A helical minibinder against a bacterial DjlA N-terminal domain protein

A surface that mixes nonpolar and charged side chains poses a double problem: a partner must shield the nonpolar groups from water without leaving charges buried and unpaired. The mostly helical site on this target, a bacterial co-chaperone DjlA N-terminal domain-containing protein, was such a surface, with leucines and a tryptophan lying among arginines, a lysine and a glutamate.

Target sequence: MIGWLEALKNRLEQERVVRLVANDAALTAELLLLFRVILADGEVEERELEAFRRVCRESFGIEPDAMDGVYRYLQDFAYETSASQATSVFADLPIERRQTLLDHMIEIAGADRDIDPREEKFVKRVADMLDFEIKSNEAG

The starting binder had 65 residues and two helices: PPSISEEFRDSLMEIAIELIDALIELSEGGGDPDEIAEVIDLLREVLRELREVDREQRERRRRSQ

Predicted complex (target, then binder):
């Protein structure tokens, strides 16, 4: 009895979080871009997923119990939305919000210690779209 | 395809129905009063949330006119 009620409470919380995310275009776009960092190298690393969950909890108040709903929603939304479409939502936002997005992307990309070139390229592309200069550790 | 608000409302209705079914089963099976109280509390919460969703949908329709 108690186990089924706990499962039902978790299902309710997942739906509440998905609704909040879906009703906030900037939050949806941010979560989509962060999720795409994880997918950029074609493989999902557990440390990157943990960093993503930590960002969601600490910056957006999304508890781990709700993350399955978030993953489901983002996978459906990612099918229909490009990275450039998601990034354009941020073009009109204050620079602090755009900086926060880039900080989160870097935190997730660096979770494995070695930043994959595909992740770095994706982060630089987003930064260029937001009119930020990201100084990579360039030789030139 | 239904909007996210419509899907959320449908999910709340499904959860409310499951809670009502559980109350009937607990009542007929001599369920623990503490478990019954917890189910009632959650049902009240879900019903309150359904009213909020309905209110938001009515407000959106008025603004569309």
């Amino acid at each position: 009895m108690i186990g089924w009620l706990e499962a039902l409470k978790n299902r309710l919380e997942q739906e509440r979080v998905v609704r909040l995310v879906a009703n906030d275009a900037a939050l949806t776009a941010e979560l989509l871009l962060l999720f795409r960092v994880i997918l950029a190298d074609g493989e999902v690393e557990e440390r990157e997923l943990e960093a993503f969950r930590r960002v969601c909890r600490e910056s957006f108040g999304i508890e781990p119990d709700a993350m399955d709903g978030v993953y489901r929603y983002l996978q459906d939304f990612a099918y229909e939305t490009s990275a450039s479409q998601a990034t354009s939502v941020f073009a009109d936002l204050p620079i602090e919000r755009r900086q926060t997005l880039l900080d989160h992307m870097i935190e997730i990309a660096g979770a494995d210690r070695d930043i994959d070139p595909r992740e770095e390229k994706f982060v630089k592309r987003v930064a260029d779209m937001l009119d930020f200069e990201i100084k990579s550790n360039e030789a030139g | 395809p239904p909007s996210i608000s419509e899907e959320f409302r449908d999910s709340l209705m499904e959860i409310a129905i499951e809670l009502i079914d559980a109350l009937i089963e607990l009542s007929e099976g001599g369920g623990d009063p503490d478990e019954i109280a917890e189910v009632i509390d959650l049902l009240r919460e879900v019903l309150r949330e359904l009213r909020e969703v309905d209110r938001e949908q009515r407000e959106r329709r008025r603004r569309s006119q």

All structures were computed, and each change in binding reflects how a predictive model rated the interface, with nothing measured.

1. The first design changed F to D at position 8 and S to R at position 11, both in the binder's first helix, and was predicted to impair binding. Neither it nor the starting binder could be placed reliably on the target, so contacts offered no explanation.

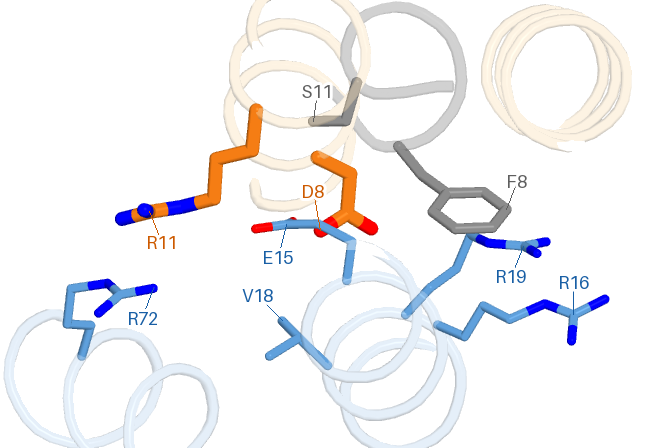
F to D at position 8 and S to R at position 11, with old side chains gray, new ones orange, and target E15, R16, V18, R19 and R72 blue. Only one of the repeated predictions is pictured each time, with dashes for its possible hydrogen bonds; some don't hold up in repeat predictions, and the text doesn't count them.

2. Changing F to K at position 8, L to A at position 26 and V to I at position 39 was also predicted to impair binding. The placement again remained uncertain, and the starting binder stayed the running best.

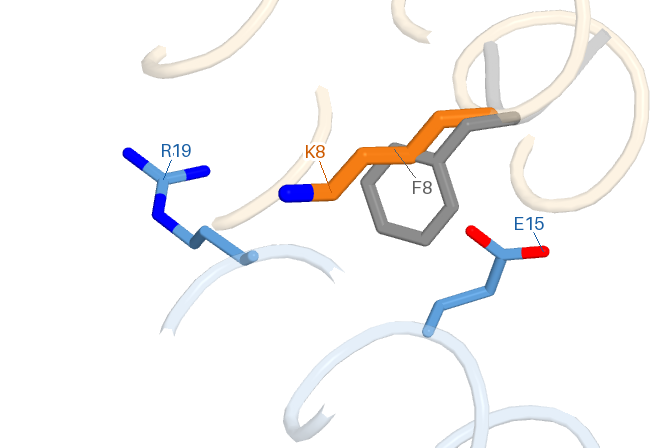
F to K at position 8 near target E15 and R19, with the old binder superimposed on the new pose.

3. A single substitution in the first helix, E to Q at position 7, was predicted to improve binding. It exchanged a negative charge for a neutral amide, but Q7 made no consistent contact with the target that would explain the gain. This design became the running best, with a pose clear enough to interpret.

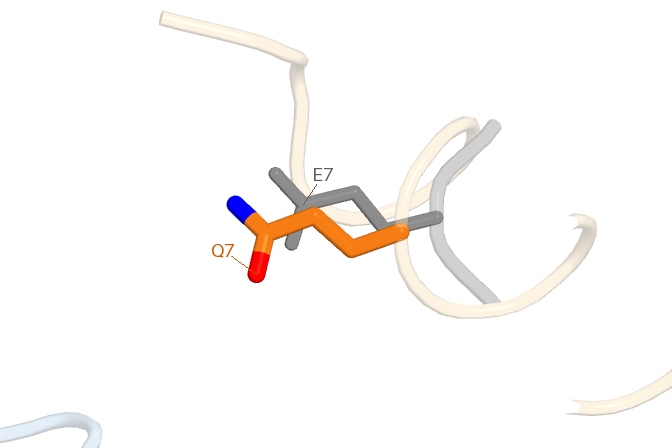
E to Q at position 7, with no target residue near enough to be drawn.

4. In the second helix, E to V at position 38 was predicted to impair binding. The glutamate had rested against target L5 and formed a salt bridge with target K9. Valine cannot pair with a charge, which may explain why the binder lost its defined placement. E38 was retained.

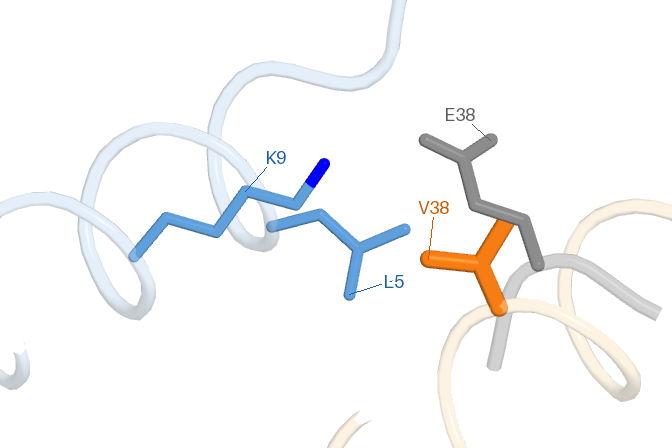
E to V at position 38 beside target L5 and K9.

5. Together, P to N at position 1, I to Q at position 4 and L to W at position 12 were predicted to impair binding. P1, in a loop, had made no lasting contact, whereas I4 had lain against target A22 and Y73, and binder L12 had grazed target L12. A polar amide may have spoiled the nonpolar contact at position 4, or tryptophan may have been too bulky. The design gave no reliable pose to decide the matter and was dropped.

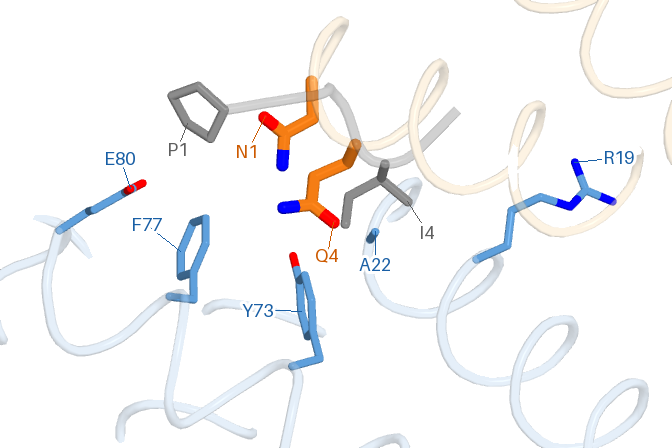
I to Q at position 4 and P to N at position 1, with target R19, A22, Y73, F77 and E80.

6. The next design combined I to K at position 15, L to E at position 26 and R to L at position 60, and was predicted to impair binding severely. I15 had nestled against target L8, R11 and L12, while L26 and R60 had only brushed target M1 and N23, respectively. Burying a charged lysine against leucines is costly, making position 15 the likeliest cause, although it was not tested alone. No dependable pose emerged, and the running best stood.

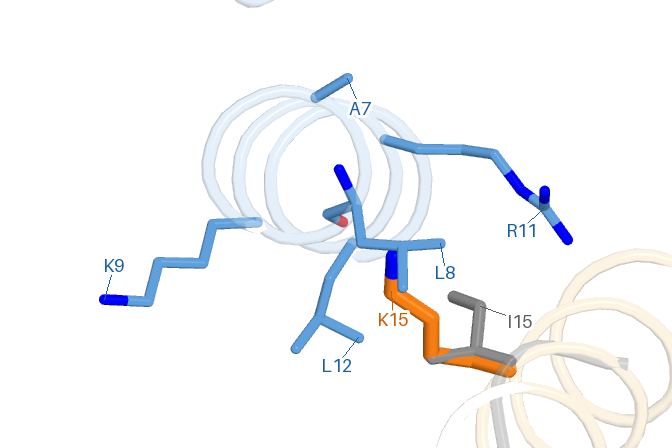
I to K at position 15 near target L8, R11 and L12, with the variant superimposed on the earlier pose.

7. Substituting L to M at position 26 and L to F at position 42 was predicted to improve binding. In the second helix, L42 had reached only target K9, whereas the broader phenyl ring lay across target L5, L8, K9 and L12. M26 had no persistent contact, so fuller coverage of the target's leucines was the more plausible source of the gain. Elsewhere, binder F8 and L12 now met target L12 and binder I4 met target R19, while binder E38 let go of target L5 and K9. Both substitutions were carried forward.

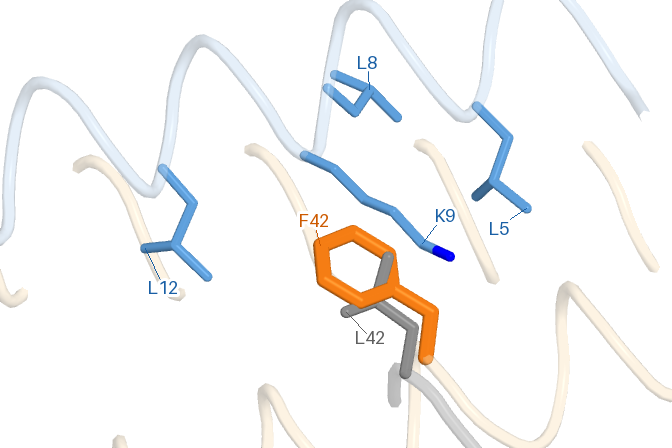
L to F at position 42 with target L5, L8, K9 and L12.

8. On its own, S to Y at position 11 was predicted to leave binding about the same. Serine had touched target E15 and hydrogen-bonded to it. Tyrosine spread over target R11, L12 and E15 and hydrogen-bonded to R11 instead, but binder E14 and E18 lost their salt bridges to that arginine. Gains and losses may have cancelled, and the running best kept its serine.

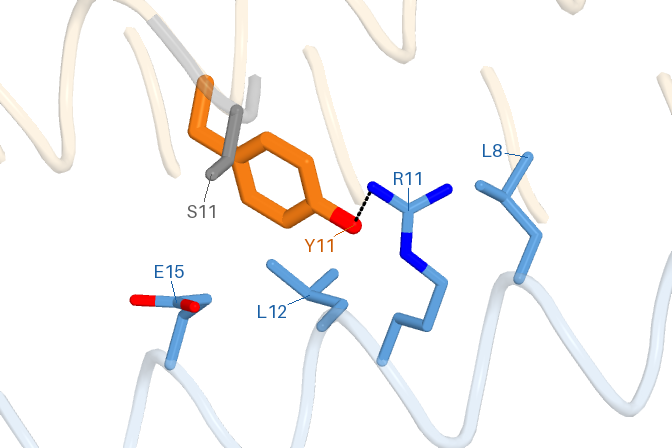
S to Y at position 11 with target L8, R11, L12 and E15.

9. A design with F to E at position 8, S to Q at position 11, I to Y at position 15 and F to G at position 42 was predicted to impair binding greatly. Every replaced residue had been in the interface: F8 against target L12, E15, R16 and R19, S11 against target E15, and I15 and F42 on the target's leucines. Removing both phenyl rings probably sacrificed much buried surface, though individual effects could not be separated. The design lacked a trustworthy pose and was set aside.

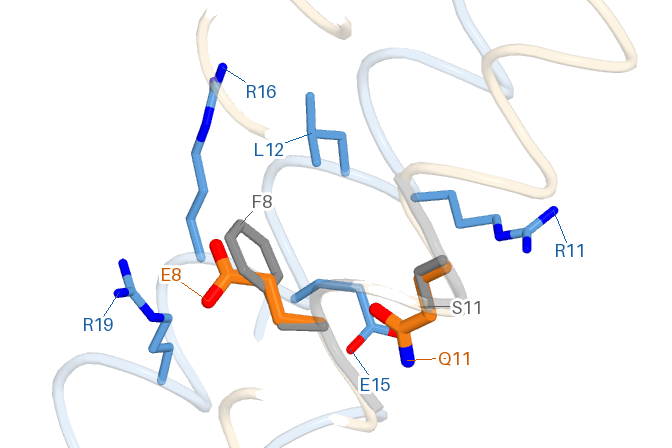
F to E at position 8 and S to Q at position 11 near target R11, L12, E15, R16 and R19, with the variant superimposed on the earlier pose.

10. Pairing L to F at position 12 with F to Y at position 42 was predicted to impair binding. Binder F12 kept the contact with target L12 and added E15, but Y42 held only target L5 and K9, losing L8 and L12. Contacts along the first helix shifted too: I4 left target R19 and A22 for F77, which binder Q7 also reached, and F8 exchanged target L12 for V18. The larger side chains may have jointly drawn the binder off the leucines. Neither was kept.

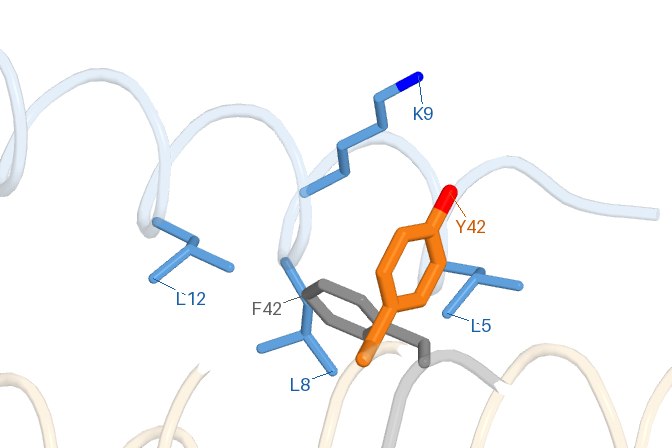
F to Y at position 42 with target L5, L8, K9 and L12.

11. The combination of F to L at position 8, I to Y at position 15, A to M at position 22 and F to D at position 42 was predicted to impair binding sharply. Aspartate put a charge where F42 had covered leucines, and leucine offered less surface than F8. Bulk was also added where I15 had met target L8 and L12 and where binder A22 had met target W4. Any of these could have contributed, and with no clear pose the cause stayed open. The running best was unchanged.

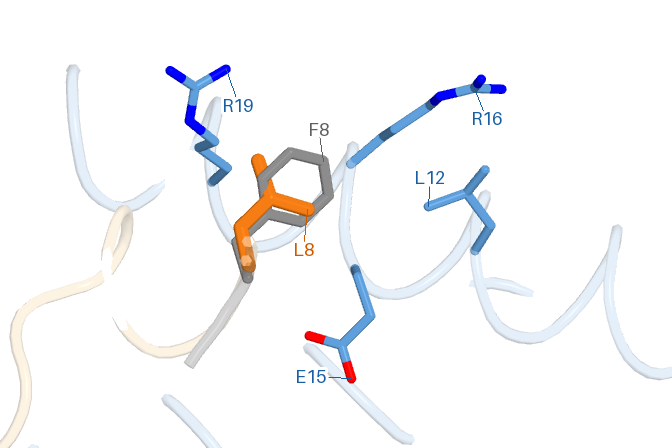
F to L at position 8 near target L12, E15, R16 and R19, with the variant superimposed on the earlier pose.

12. With I to K at position 24 and E to D at position 35, predicted binding hardly changed. Position 24 made no regular contact in either form, and the shorter acid at position 35 still leaned on target I2. Binder L19 lost touch with target L8 at no evident cost. The design was not adopted.

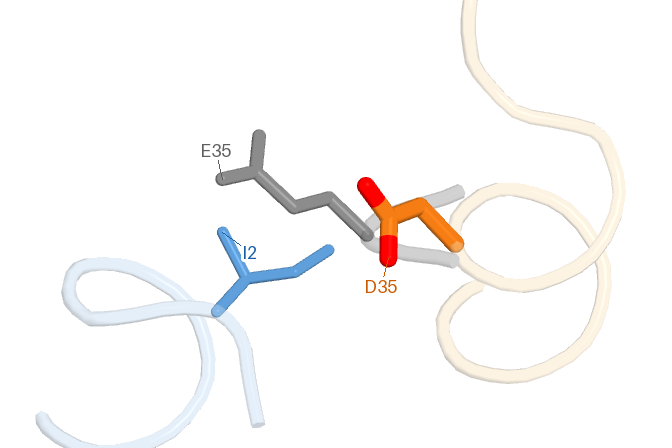
E to D at position 35 beside target I2.

13. Changing S to D at position 5, S to Y at position 11 and E to S at position 14 was predicted to improve binding. Where S5 had lacked a partner, D5 formed a salt bridge with target R19 and a hydrogen bond with target N23. Y11 traded serine's hydrogen bond for packing on target R11, L12 and E15, and the salt bridges from binder positions 14 and 18 to R11 disappeared. Since tyrosine alone had been neutral in design 8, the gain appeared to need another substitution, most plausibly D5, although S14 could not be excluded. This became the running best.

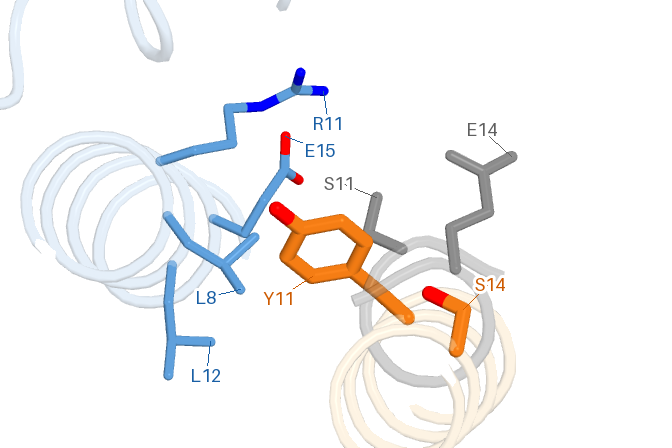
S to Y at position 11 and E to S at position 14, with target L8, R11, L12 and E15.

14. The substitutions S to T at position 27, E to D at position 35 and E to D at position 56 were predicted to make little difference to binding. Position 27 stayed out of the interface, D35 preserved the contact with target I2, and D56 maintained the salt bridge to target R19. Either length of acid seemed to serve, and the running best remained in place.

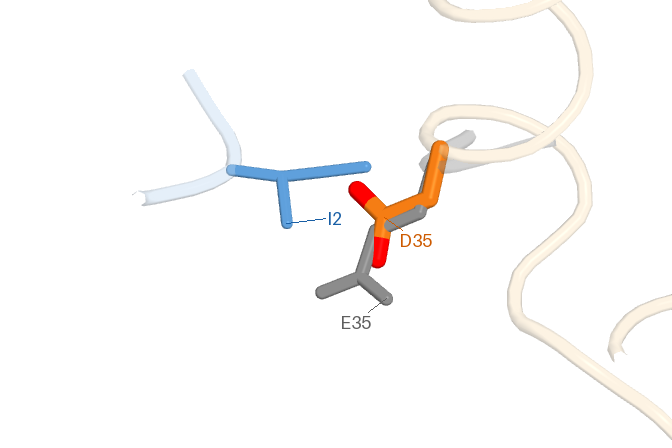
E to D at position 35 next to target I2.

15. A design carrying M to L at position 26, E to G at position 35 and F to Y at position 42 was predicted to bind about as well as the running best. Position 26 lost a glancing contact with target I2, which G35 now only skimmed. Target R11 gained a hydrogen bond from binder Y11 and a salt bridge from E18. Here Y42 kept contact with target L5, L8, K9 and L12, suggesting that the setback in design 10 arose from F12 or the surrounding sequence more than from tyrosine itself. None of these substitutions was carried forward.

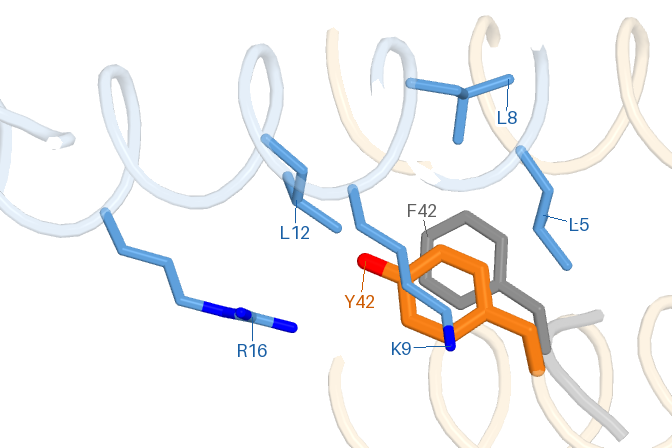
F to Y at position 42 with target L5, L8, K9, L12 and R16.

16. Together, I to L at position 15, E to K at position 28, E to D at position 35 and R to K at position 60 were predicted to improve binding. Like their predecessors, L15 sat on target L8 and L12 and D35 on target I2, while position 28 remained without a partner. R60 had been close to the like-charged target R19, and K60 made no such approach, so relief of repulsion may have helped. However, binder L12 lost target L12, and binder L19 lost target W4 and L8, so the contacts explained the gain only in part. All four substitutions were kept.

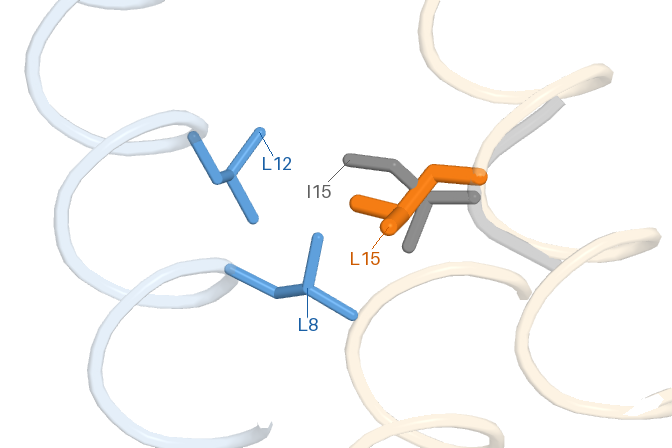
I to L at position 15 with target L8 and L12.

Design 16 was the best overall and was predicted to bind far better than the start, although its modelled interface was only moderately certain. It accumulated the substitutions of designs 3, 7, 13 and 16.

Final sequence: PPSIDEQFRDYLMSLAIELIDALIEMSKGGGDPDDIAEVIDFLREVLRELREVDREQREKRRRSQ

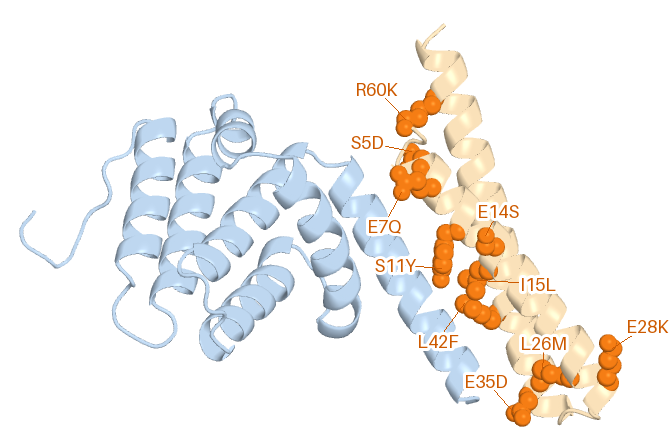
The whole final complex, with the target pale blue, the binder pale orange and side chains that differ from the start shown as orange spheres.

For this target, the predictions favored a nonpolar center bordered by acids. At the center were an aromatic ring at binder position 42 over target L5, L8, K9 and L12, phenylalanine at position 8 against target L12, E15, R16 and R19, and leucine or isoleucine at position 15. Binder Y11 extended this surface, with nonpolar residues at position 4 against target A22 and at positions 22 and 39 against target W4. At the border, acids at binder positions 5 and 56 paired with target R19, and those at 45 and 49, which were never varied, paired with target R16. Judged mostly from combined substitutions, the predictions disfavored charges at positions 8, 15 and 42, glycine at 42 and large aromatic residues at 12, and more tentatively a positive charge close to target R19.